Designing a nanobody against a CAP domain-containing protein from Spirochaetia

The target's sequence: MRRFLLLLLLISLGCQSAEPREKKVTVNPDATPHPSDSNVPQTPVQPQVADQTIRLNAQEAKFVELVNAYRIKVGCPALILDPTLEKLARNHSRDMATRDFFSHTNPDGQSPFDRMRAAGIRYSHAAENIAHGQRTAQEVLQSWLNSAGHKKNIENCKLRYHGIGFYDVTNHWTHVFATFR

The starting nanobody, numbered sequentially along its chain: QVQLVESGGGSVQAGGSLRLSCAASGQTRRVLVMGWFRQAPGKEREGVAALNEILGSTYYADSVKGRFTVSLDNAKNTVYLQMNSLKPEDTALYYCAADEKWINRPLNPKAYDYWGQGTQVTVSA

The predicted pose of the binder on its target:
Amino acid sequence: MRRFLLLLLLISLGCQSAEPREKKVTVNPDATPHPSDSNVPQTPVQPQVADQTIRLNAQEAKFVELVNAYRIKVGCPALILDPTLEKLARNHSRDMATRDFFSHTNPDGQSPFDRMRAAGIRYSHAAENIAHGQRTAQEVLQSWLNSAGHKKNIENCKLRYHGIGFYDVTNHWTHVFATFR
Amino acid sequence: QVQLVESGGGSVQAGGSLRLSCAASGQTRRVLVMGWFRQAPGKEREGVAALNEILGSTYYADSVKGRFTVSLDNAKNTVYLQMNSLKPEDTALYYCAADEKWINRPLNPKAYDYWGQGTQVTVSA
Repeated sequence: MRRFLLLLLLISLGCQSAEPREKKVTVNPDATPHPSDSNVPQTPVQPQVADQTIRLNAQEAKFVELVNAYRIKVGCPALILDPTLEKLARNHSRDMATRDFFSHTNPDGQSPFDRMRAAGIRYSHAAENIAHGQRTAQEVLQSWLNSAGHKKNIENCKLRYHGIGFYDVTNHWTHVFATFR
Repeated sequence: QVQLVESGGGSVQAGGSLRLSCAASGQTRRVLVMGWFRQAPGKEREGVAALNEILGSTYYADSVKGRFTVSLDNAKNTVYLQMNSLKPEDTALYYCAADEKWINRPLNPKAYDYWGQGTQVTVSA
């Protein structure tokens, strides 16, 4: 019987906010087709540009509910789901599973902050919590709240946006936070 | 740095009811779990009822299920234990407890850091 190890890793955001005040050019990939694309004349139809609904799996949805219950209880504003942070969180959980590593820094040498910047996110504050082995939102939130460093990220009231990625094949979790500039 | 003060204890005949209150003060925002415990003379302290403030779930010892109800008034930082259909076996010193950690077994007294002084409940036959 394979035994899953419950692993927790933390990056504290406090030291990250001391980074140089960098000037960031908005580097969003332009999804507009190249002019040379024949027979692709229309702008893609945006089904709901203002749609705040991100399609979460059941455990991700439960996690969002529980973590925001905690945030409100401790006097912090609820975290707002962001589609880009959600994609980053899911991609990192999948990457840890498929490339068999457990770290904030991926095998390409990218930290969570490098991945945010590569995705065009400009932030004043950011953080990440990861875990491996917890099968439910309740279990992972419990583990993070029972770890002083991970708890510190969750109760940091300066963080305003988040994304959560649960790769249920291997039970990898990534919770990313940011406050946009 | 949570202080807990129980009240509402007293004497009642079997079949009666009592409502215990536990007022919490200090840094109560970080409290995740609150519970009621009891200790009869010569016995170990045992869990009675508990509430997880994040899940909203309640937990009860088998001996009190259906008779006791735990509830929380967030505005007053007060947890209550409504005790109905009391039995002589419910006679004990009742304690309120709280913790900042998420406790998997909320009826385990050893998991709690903050305790009140207790309030006596006596149920006569």

Every structure and binding outcome described here is computed, and none is measured.

What comes of L to S at position 32 together with N to L at position 104? The binder's L32, in CDR1, rests against target Y70 and K73, while N104, in CDR3, hydrogen bonds to target Q142. The pair is predicted to be very harmful, so the starting design remains the incumbent, the best so far. No reliable pose emerges. Lost nonpolar packing, a lost hydrogen bond or both could be responsible.

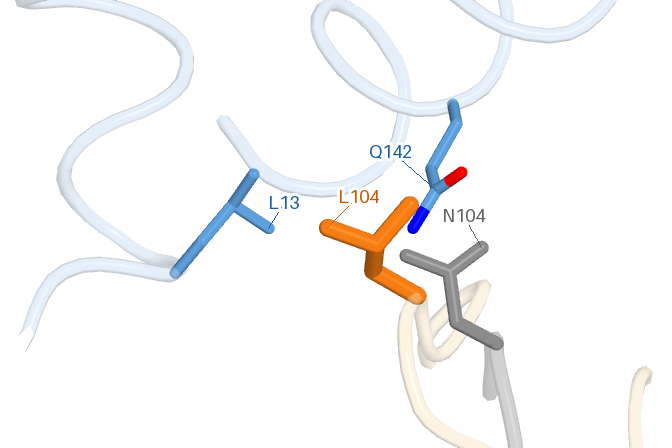
N to L at position 104 near target L13 and Q142, with the old side chain gray, the new one orange and target residues blue. Only one of the repeated predictions is pictured each time, with dashes for its possible hydrogen bonds; only those that persist from model to model count as bonds in the text.

How does the binder take E to L at position 53 with D to S at position 99? E53, in CDR2, lies against target K73 and forms a salt bridge with it; D99, in CDR3, has no lasting target contact. This mutant is expected to hurt binding and is set aside. Its placement is uncertain. Leucine cannot pair with lysine's charge, a plausible cause, though D99 might also support its own loop.

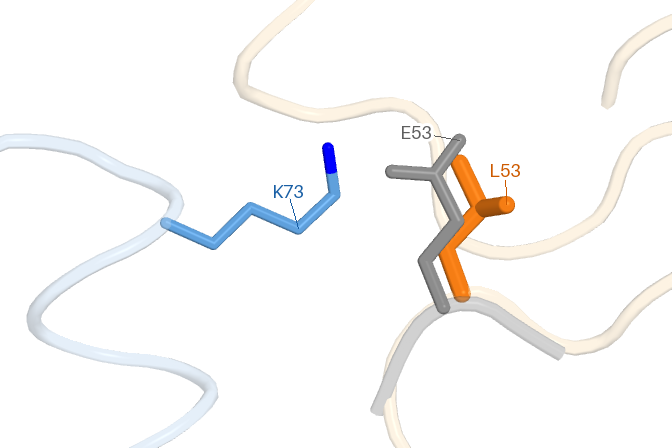
E to L at position 53, beside target K73.

Does G to R at position 56 matter? This CDR2 glycine makes no steady contact with the target. The modelled interaction gets weaker, and glycine stays. Arginine finds no steady partner either, so the contacts do not explain the result.

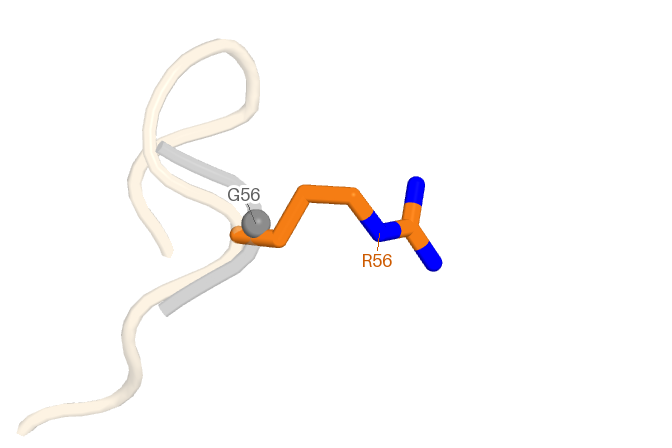
G to R at position 56, with no target residue near enough to draw.

What about I to T at position 54? The binder's I54, in CDR2, sits against A69 and Y70 on a target helix. The substitution is predicted to diminish binding sharply and is dropped. The mutant cannot be placed with confidence. Threonine is branched like isoleucine but smaller and more polar, probably a poor match for this nonpolar patch.

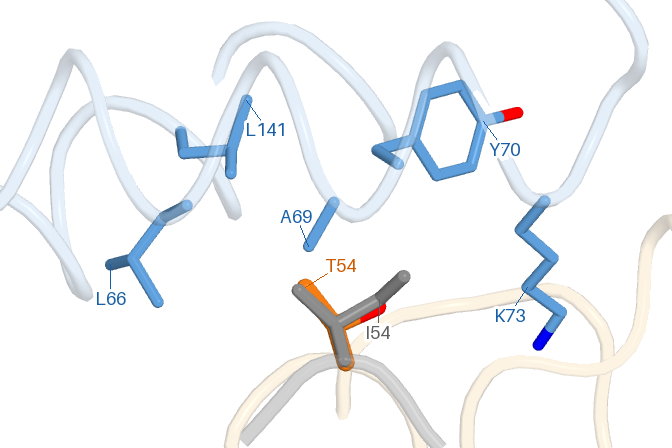
I to T at position 54, among target L66, A69, Y70, K73 and L141.

And L to Q at position 55? This CDR2 leucine leans on target L66 and Q138. The change is predicted to be deleterious, so leucine remains. No dependable pose is found, perhaps because a polar amide makes a poor neighbor for the target's L66.

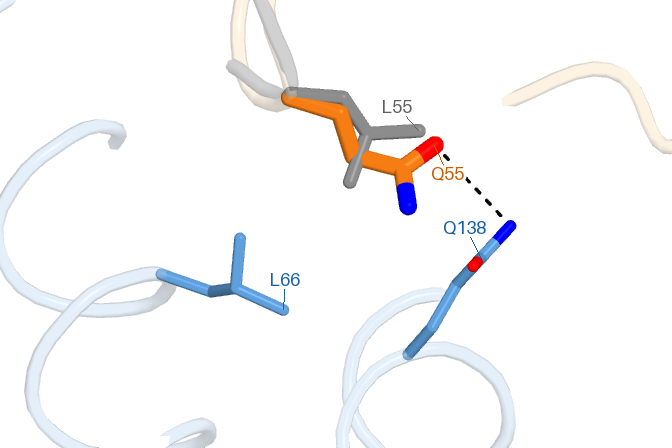
L to Q at position 55, near target L66 and Q138.

What follows from L to I at position 32 with N to D at position 104? The binder's L32 touches target Y70 and K73, and N104 hydrogen bonds to target Q142. Together they are predicted to boost binding, and this mutant becomes the incumbent. I32 keeps the Y70 contact, D104 keeps the bond to Q142, and the binder's W102 gains a backbone hydrogen bond to Q142. Preserving nonpolar character at 32 and polarity at 104 may permit a closer fit, but neither substitution can be credited alone.

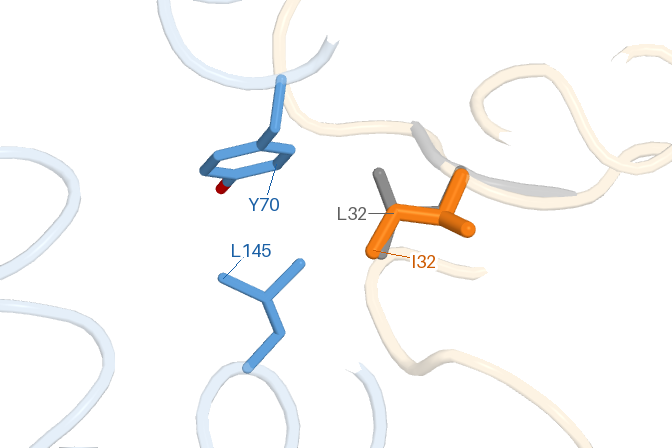
L to I at position 32, overlaid near target Y70 and L145.

How does I to F at position 54 fare? In the new incumbent, I54 contacts target L66 and Y70. Phenylalanine is expected to hurt badly and is not kept. The model offers no trustworthy pose. Since the ring is also nonpolar, the site seems to select for size and shape as well.

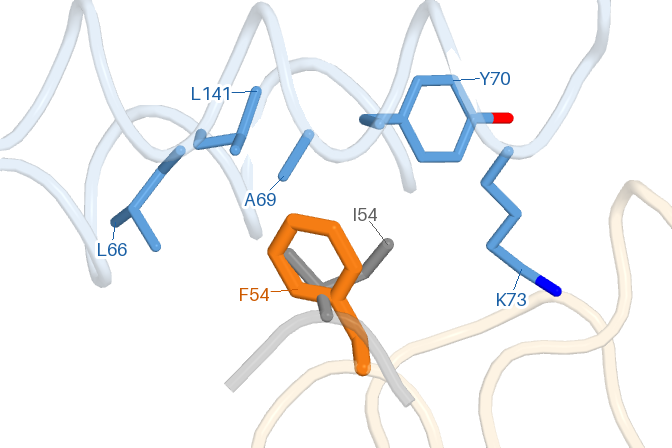
I to F at position 54, surrounded by target L66, A69, Y70, K73 and L141.

What does E to L at position 100 do? The binder's E100, in CDR3, only grazes target K151. The substitution is predicted to be beneficial and joins the incumbent. L100 makes a backbone hydrogen bond to K151, while the backbone bond between binder W102 and target Q142 disappears. Leucine's side chain cannot hydrogen bond, so it probably acts indirectly, by changing how the loop settles.

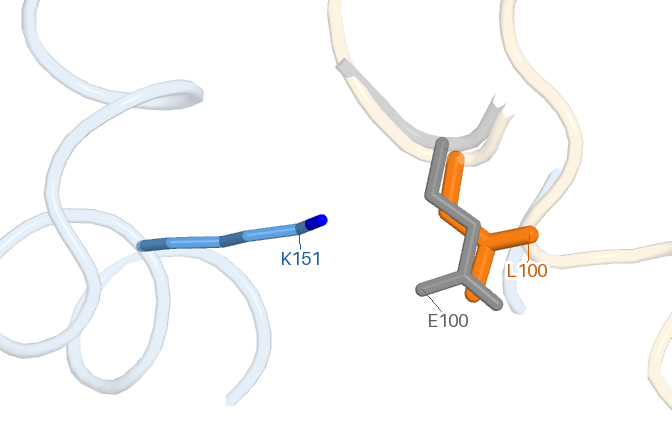
E to L at position 100, next to target K151.

What happens with R to Y at position 29 and V to I at position 31? Both CDR1 residues form backbone hydrogen bonds with target K73, and R29 also lies against target V74. The modelled interaction gets much weaker, leaving the incumbent unchanged. Both bonds survive, but the V74 contact goes, and the binder's R30 comes close to the likewise positive target K151. Repulsion or altered loop shape may contribute, and the two substitutions cannot be separated.

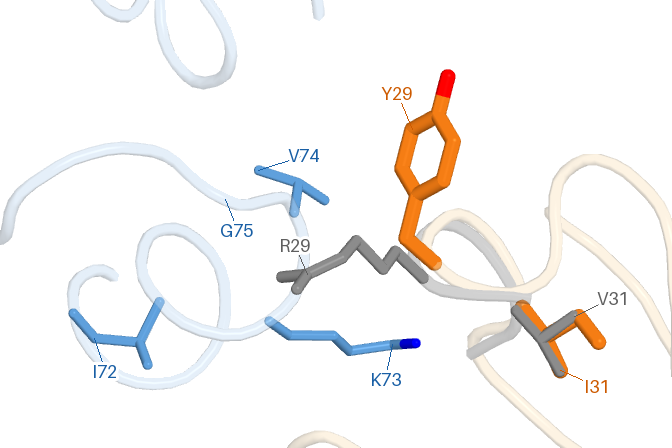
R to Y at position 29 and V to I at position 31, along target I72, K73, V74 and G75.

What is the effect of W to L at position 102? This CDR3 tryptophan spreads across target Q138, L141, Q142 and L145 and makes a backbone hydrogen bond with N146. Leucine is predicted to be strongly deleterious, so tryptophan stays. No convincing pose remains. The smaller side chain presumably cannot cover the stretch of helix that the broad indole ring does.

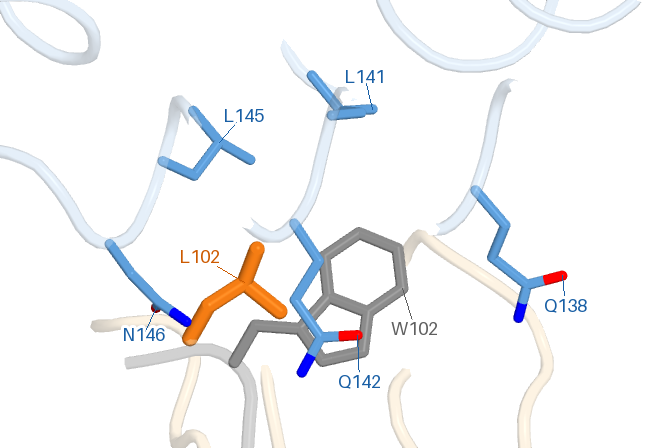
W to L at position 102, facing target Q138, L141, Q142, L145 and N146.

How about I to R at position 54? The incumbent's I54 nestles against target Y70. Arginine is predicted to be very harmful and is discarded. The mutant has no reliable placement. A long, positive side chain likely fits poorly on a nonpolar patch next to target K73.

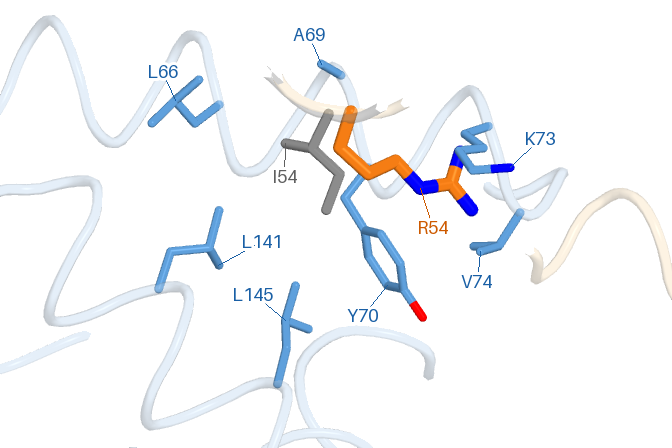
I to R at position 54, overlaid near target L66, A69, Y70, K73, V74, L141 and L145.

What does L to Q at position 55 do in the present incumbent? The binder's L55 still touches target L66 and Q138. Here the substitution is predicted to diminish binding greatly, and it is again left behind. Q55 contacts and hydrogen bonds to Q138, and binder I54 reaches target K73, but the L66 contact is lost. A new hydrogen bond apparently does not make up for leucine's nonpolar surface.

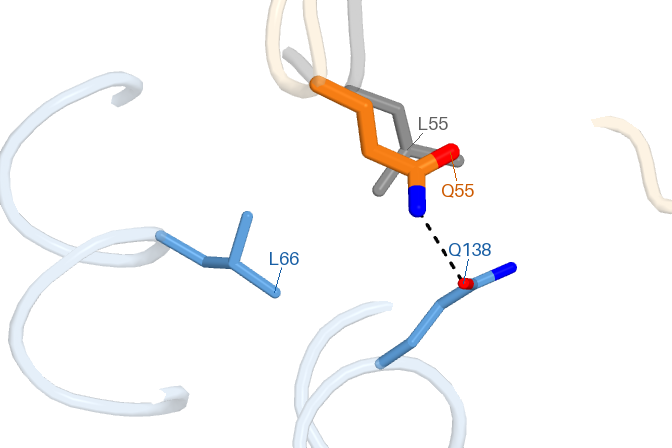
L to Q at position 55, with target L66 and Q138.

What results from R to Q at position 29 plus V to D at position 31? The binder's R29 and V31 hold target K73 through backbone hydrogen bonds, with R29 also touching V74. The combination is expected to hurt severely and is not adopted. Its pose is uncertain. Replacing valine with a charged residue might unsettle CDR1, though glutamine could share the blame.

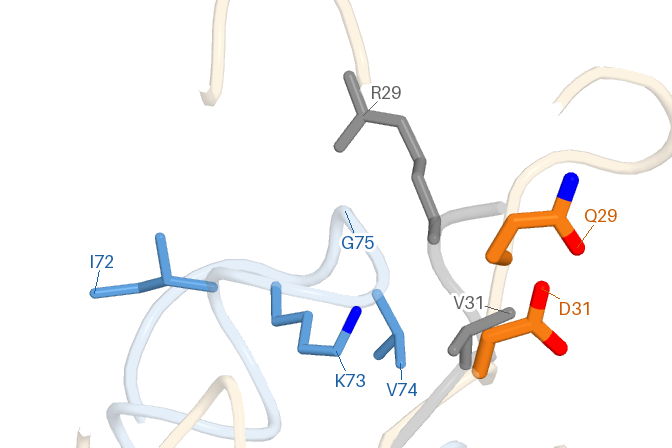
R to Q at position 29 and V to D at position 31, overlaid near target I72, K73, V74 and G75.

What about R to S at position 29 alone? The binder's R29 has its backbone bond to target K73 and its contact with V74. The modelled interaction gets much stronger, making this mutant the incumbent. S29 keeps the bond, and the pose shifts: binder R30 and I32 now press against target K73, and I54 against A69. In exchange, R30 loses a salt bridge to target E155, E53 stops packing against K73 while keeping its salt bridge, and L100 loses its bond to target K151. A small residue may let CDR1 settle more closely around K73, which would also fit the results of the tyrosine and glutamine mutants.

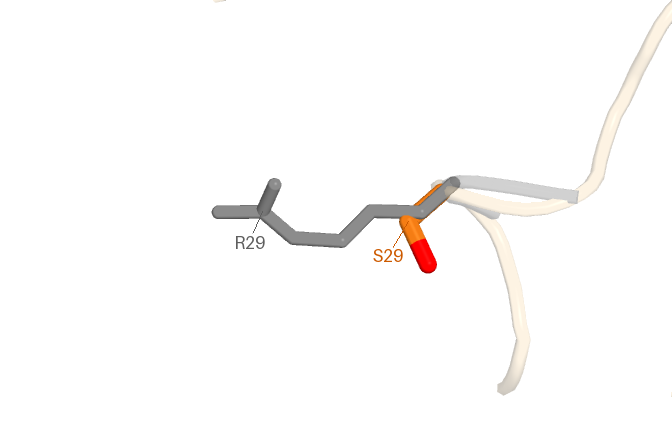
R to S at position 29 in an overlay, with no target residue near enough to draw.

How do R to S at position 30 and A to Q at position 111 play out? The binder's R30 now lies along target K73, whereas A111, in CDR3, has no steady target contact. The pair is predicted to be highly deleterious, and the incumbent stands. No credible pose is obtained. Serine may be too short to reach K73, although an indirect effect of Q111 cannot be excluded.

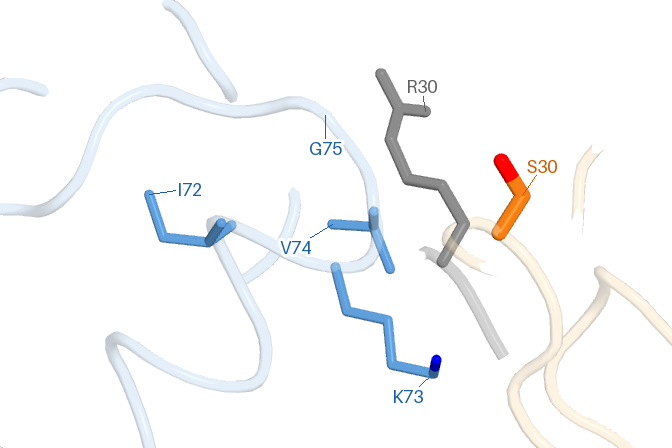
R to S at position 30, near target I72, K73, V74 and G75.

And R to K at position 30? The binder's arginine rests on target K73. Lysine is predicted to be neutral, so the incumbent keeps arginine. K30 only brushes target K73 and G75, suggesting that a long, positive residue is acceptable here even without close packing.

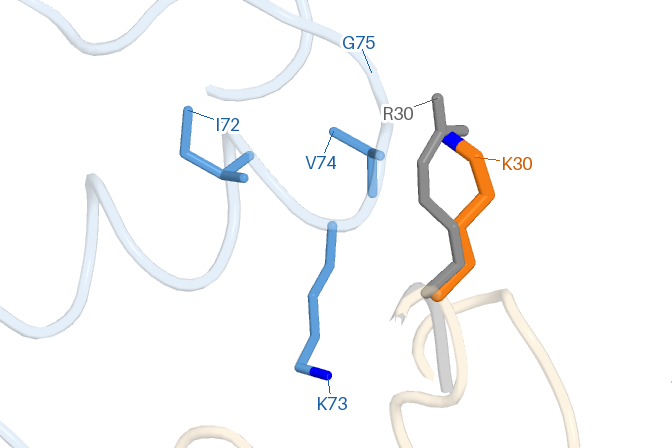
R to K at position 30, beside target I72, K73, V74 and G75.

What comes of S to Y at position 29 with I to L at position 54? The binder's S29 makes a backbone bond to target K73, and I54 contacts target A69, Y70 and K73. This mutant is predicted to be harmful and is passed over. Both new residues retain those contacts, and binder L55 reaches target L66, but R30 comes away from K73. Bulk at 29 may again disturb CDR1, though leucine's different branching at 54 could also matter.

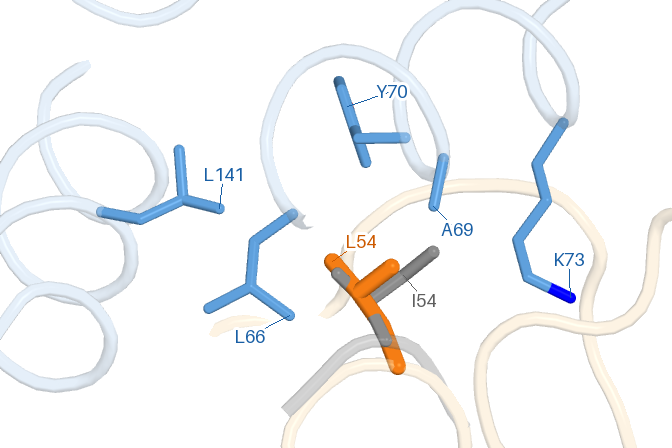
I to L at position 54, among target L66, A69, Y70, K73 and L141.

What follows from V to R at position 31 with I to F at position 32? The binder's V31 has a backbone bond to target K73, and I32 sits against target Y70 and K73. The modelled interaction becomes far weaker, so neither is carried forward. R31 keeps the bond and F32 adds target V74 to its contacts. However, binder R30 leaves K73, E53 loses its salt bridge to K73, and L55 leaves target Q138. The larger side chains seem to gain local contact at the expense of the surrounding fit.

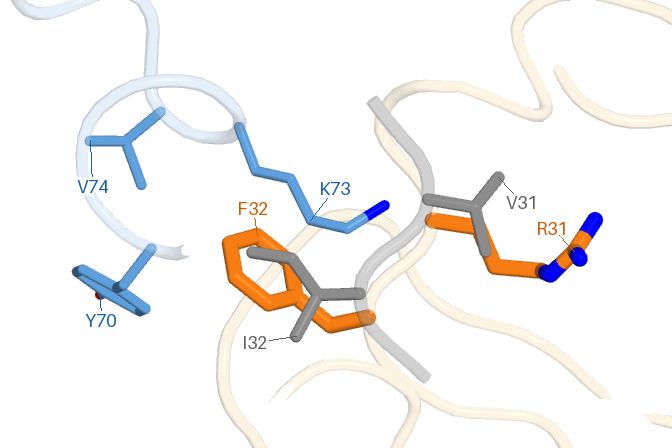
V to R at position 31 and I to F at position 32, near target Y70, K73 and V74.

Which design comes out best overall? It carries R to S at position 29, L to I at 32, E to L at 100 and N to D at 104. It has a confidently modelled interface and is predicted to bind much more strongly than the start.

Its sequence: QVQLVESGGGSVQAGGSLRLSCAASGQTSRVIVMGWFRQAPGKEREGVAALNEILGSTYYADSVKGRFTVSLDNAKNTVYLQMNSLKPEDTALYYCAADLKWIDRPLNPKAYDYWGQGTQVTVSA

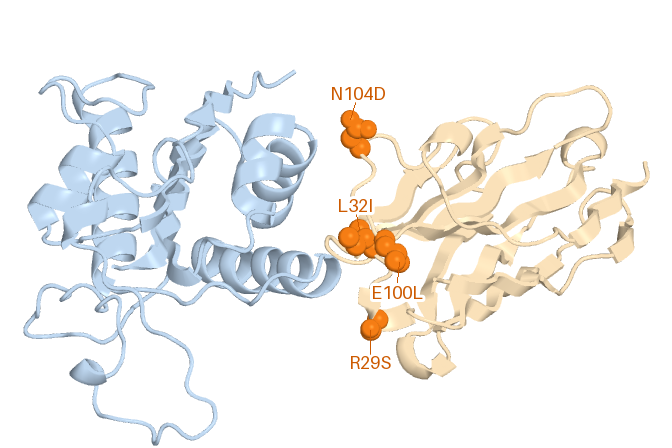
The whole final complex, with the target pale blue, the binder pale orange and side chains that differ from the start as orange spheres.

What does this target want from a binder? The predictions favor one that surrounds target K73, with backbone hydrogen bonds from positions 29 and 31, a long basic residue at 30 and a salt bridge from E53. Small serine is favored at 29, and valine at 31, although its replacements were only tried in pairs. The nonpolar surface around target A69 and Y70 suits medium aliphatic side chains, with I32 against Y70 and I54 against both.

On the other helix, the predictions favor leucine at 55 against target Q138 and Q142, and a broad tryptophan at 102 that spans target Y70, Q142 and L145 and hydrogen bonds to N146. Binder D104 also touches N146, and Y59 hydrogen bonds to Q142, though Y59 was never varied. Leucine is preferred to glutamate at 100 despite having no direct contact in the final model.

They argue against polar, charged or aromatic replacements at 54, glutamine at 55, arginine at 56 and leucine at 102. Less certainly, because the evidence comes from paired substitutions, they discourage removing the charge at 53 or adding bulk at 29, 31 and 32.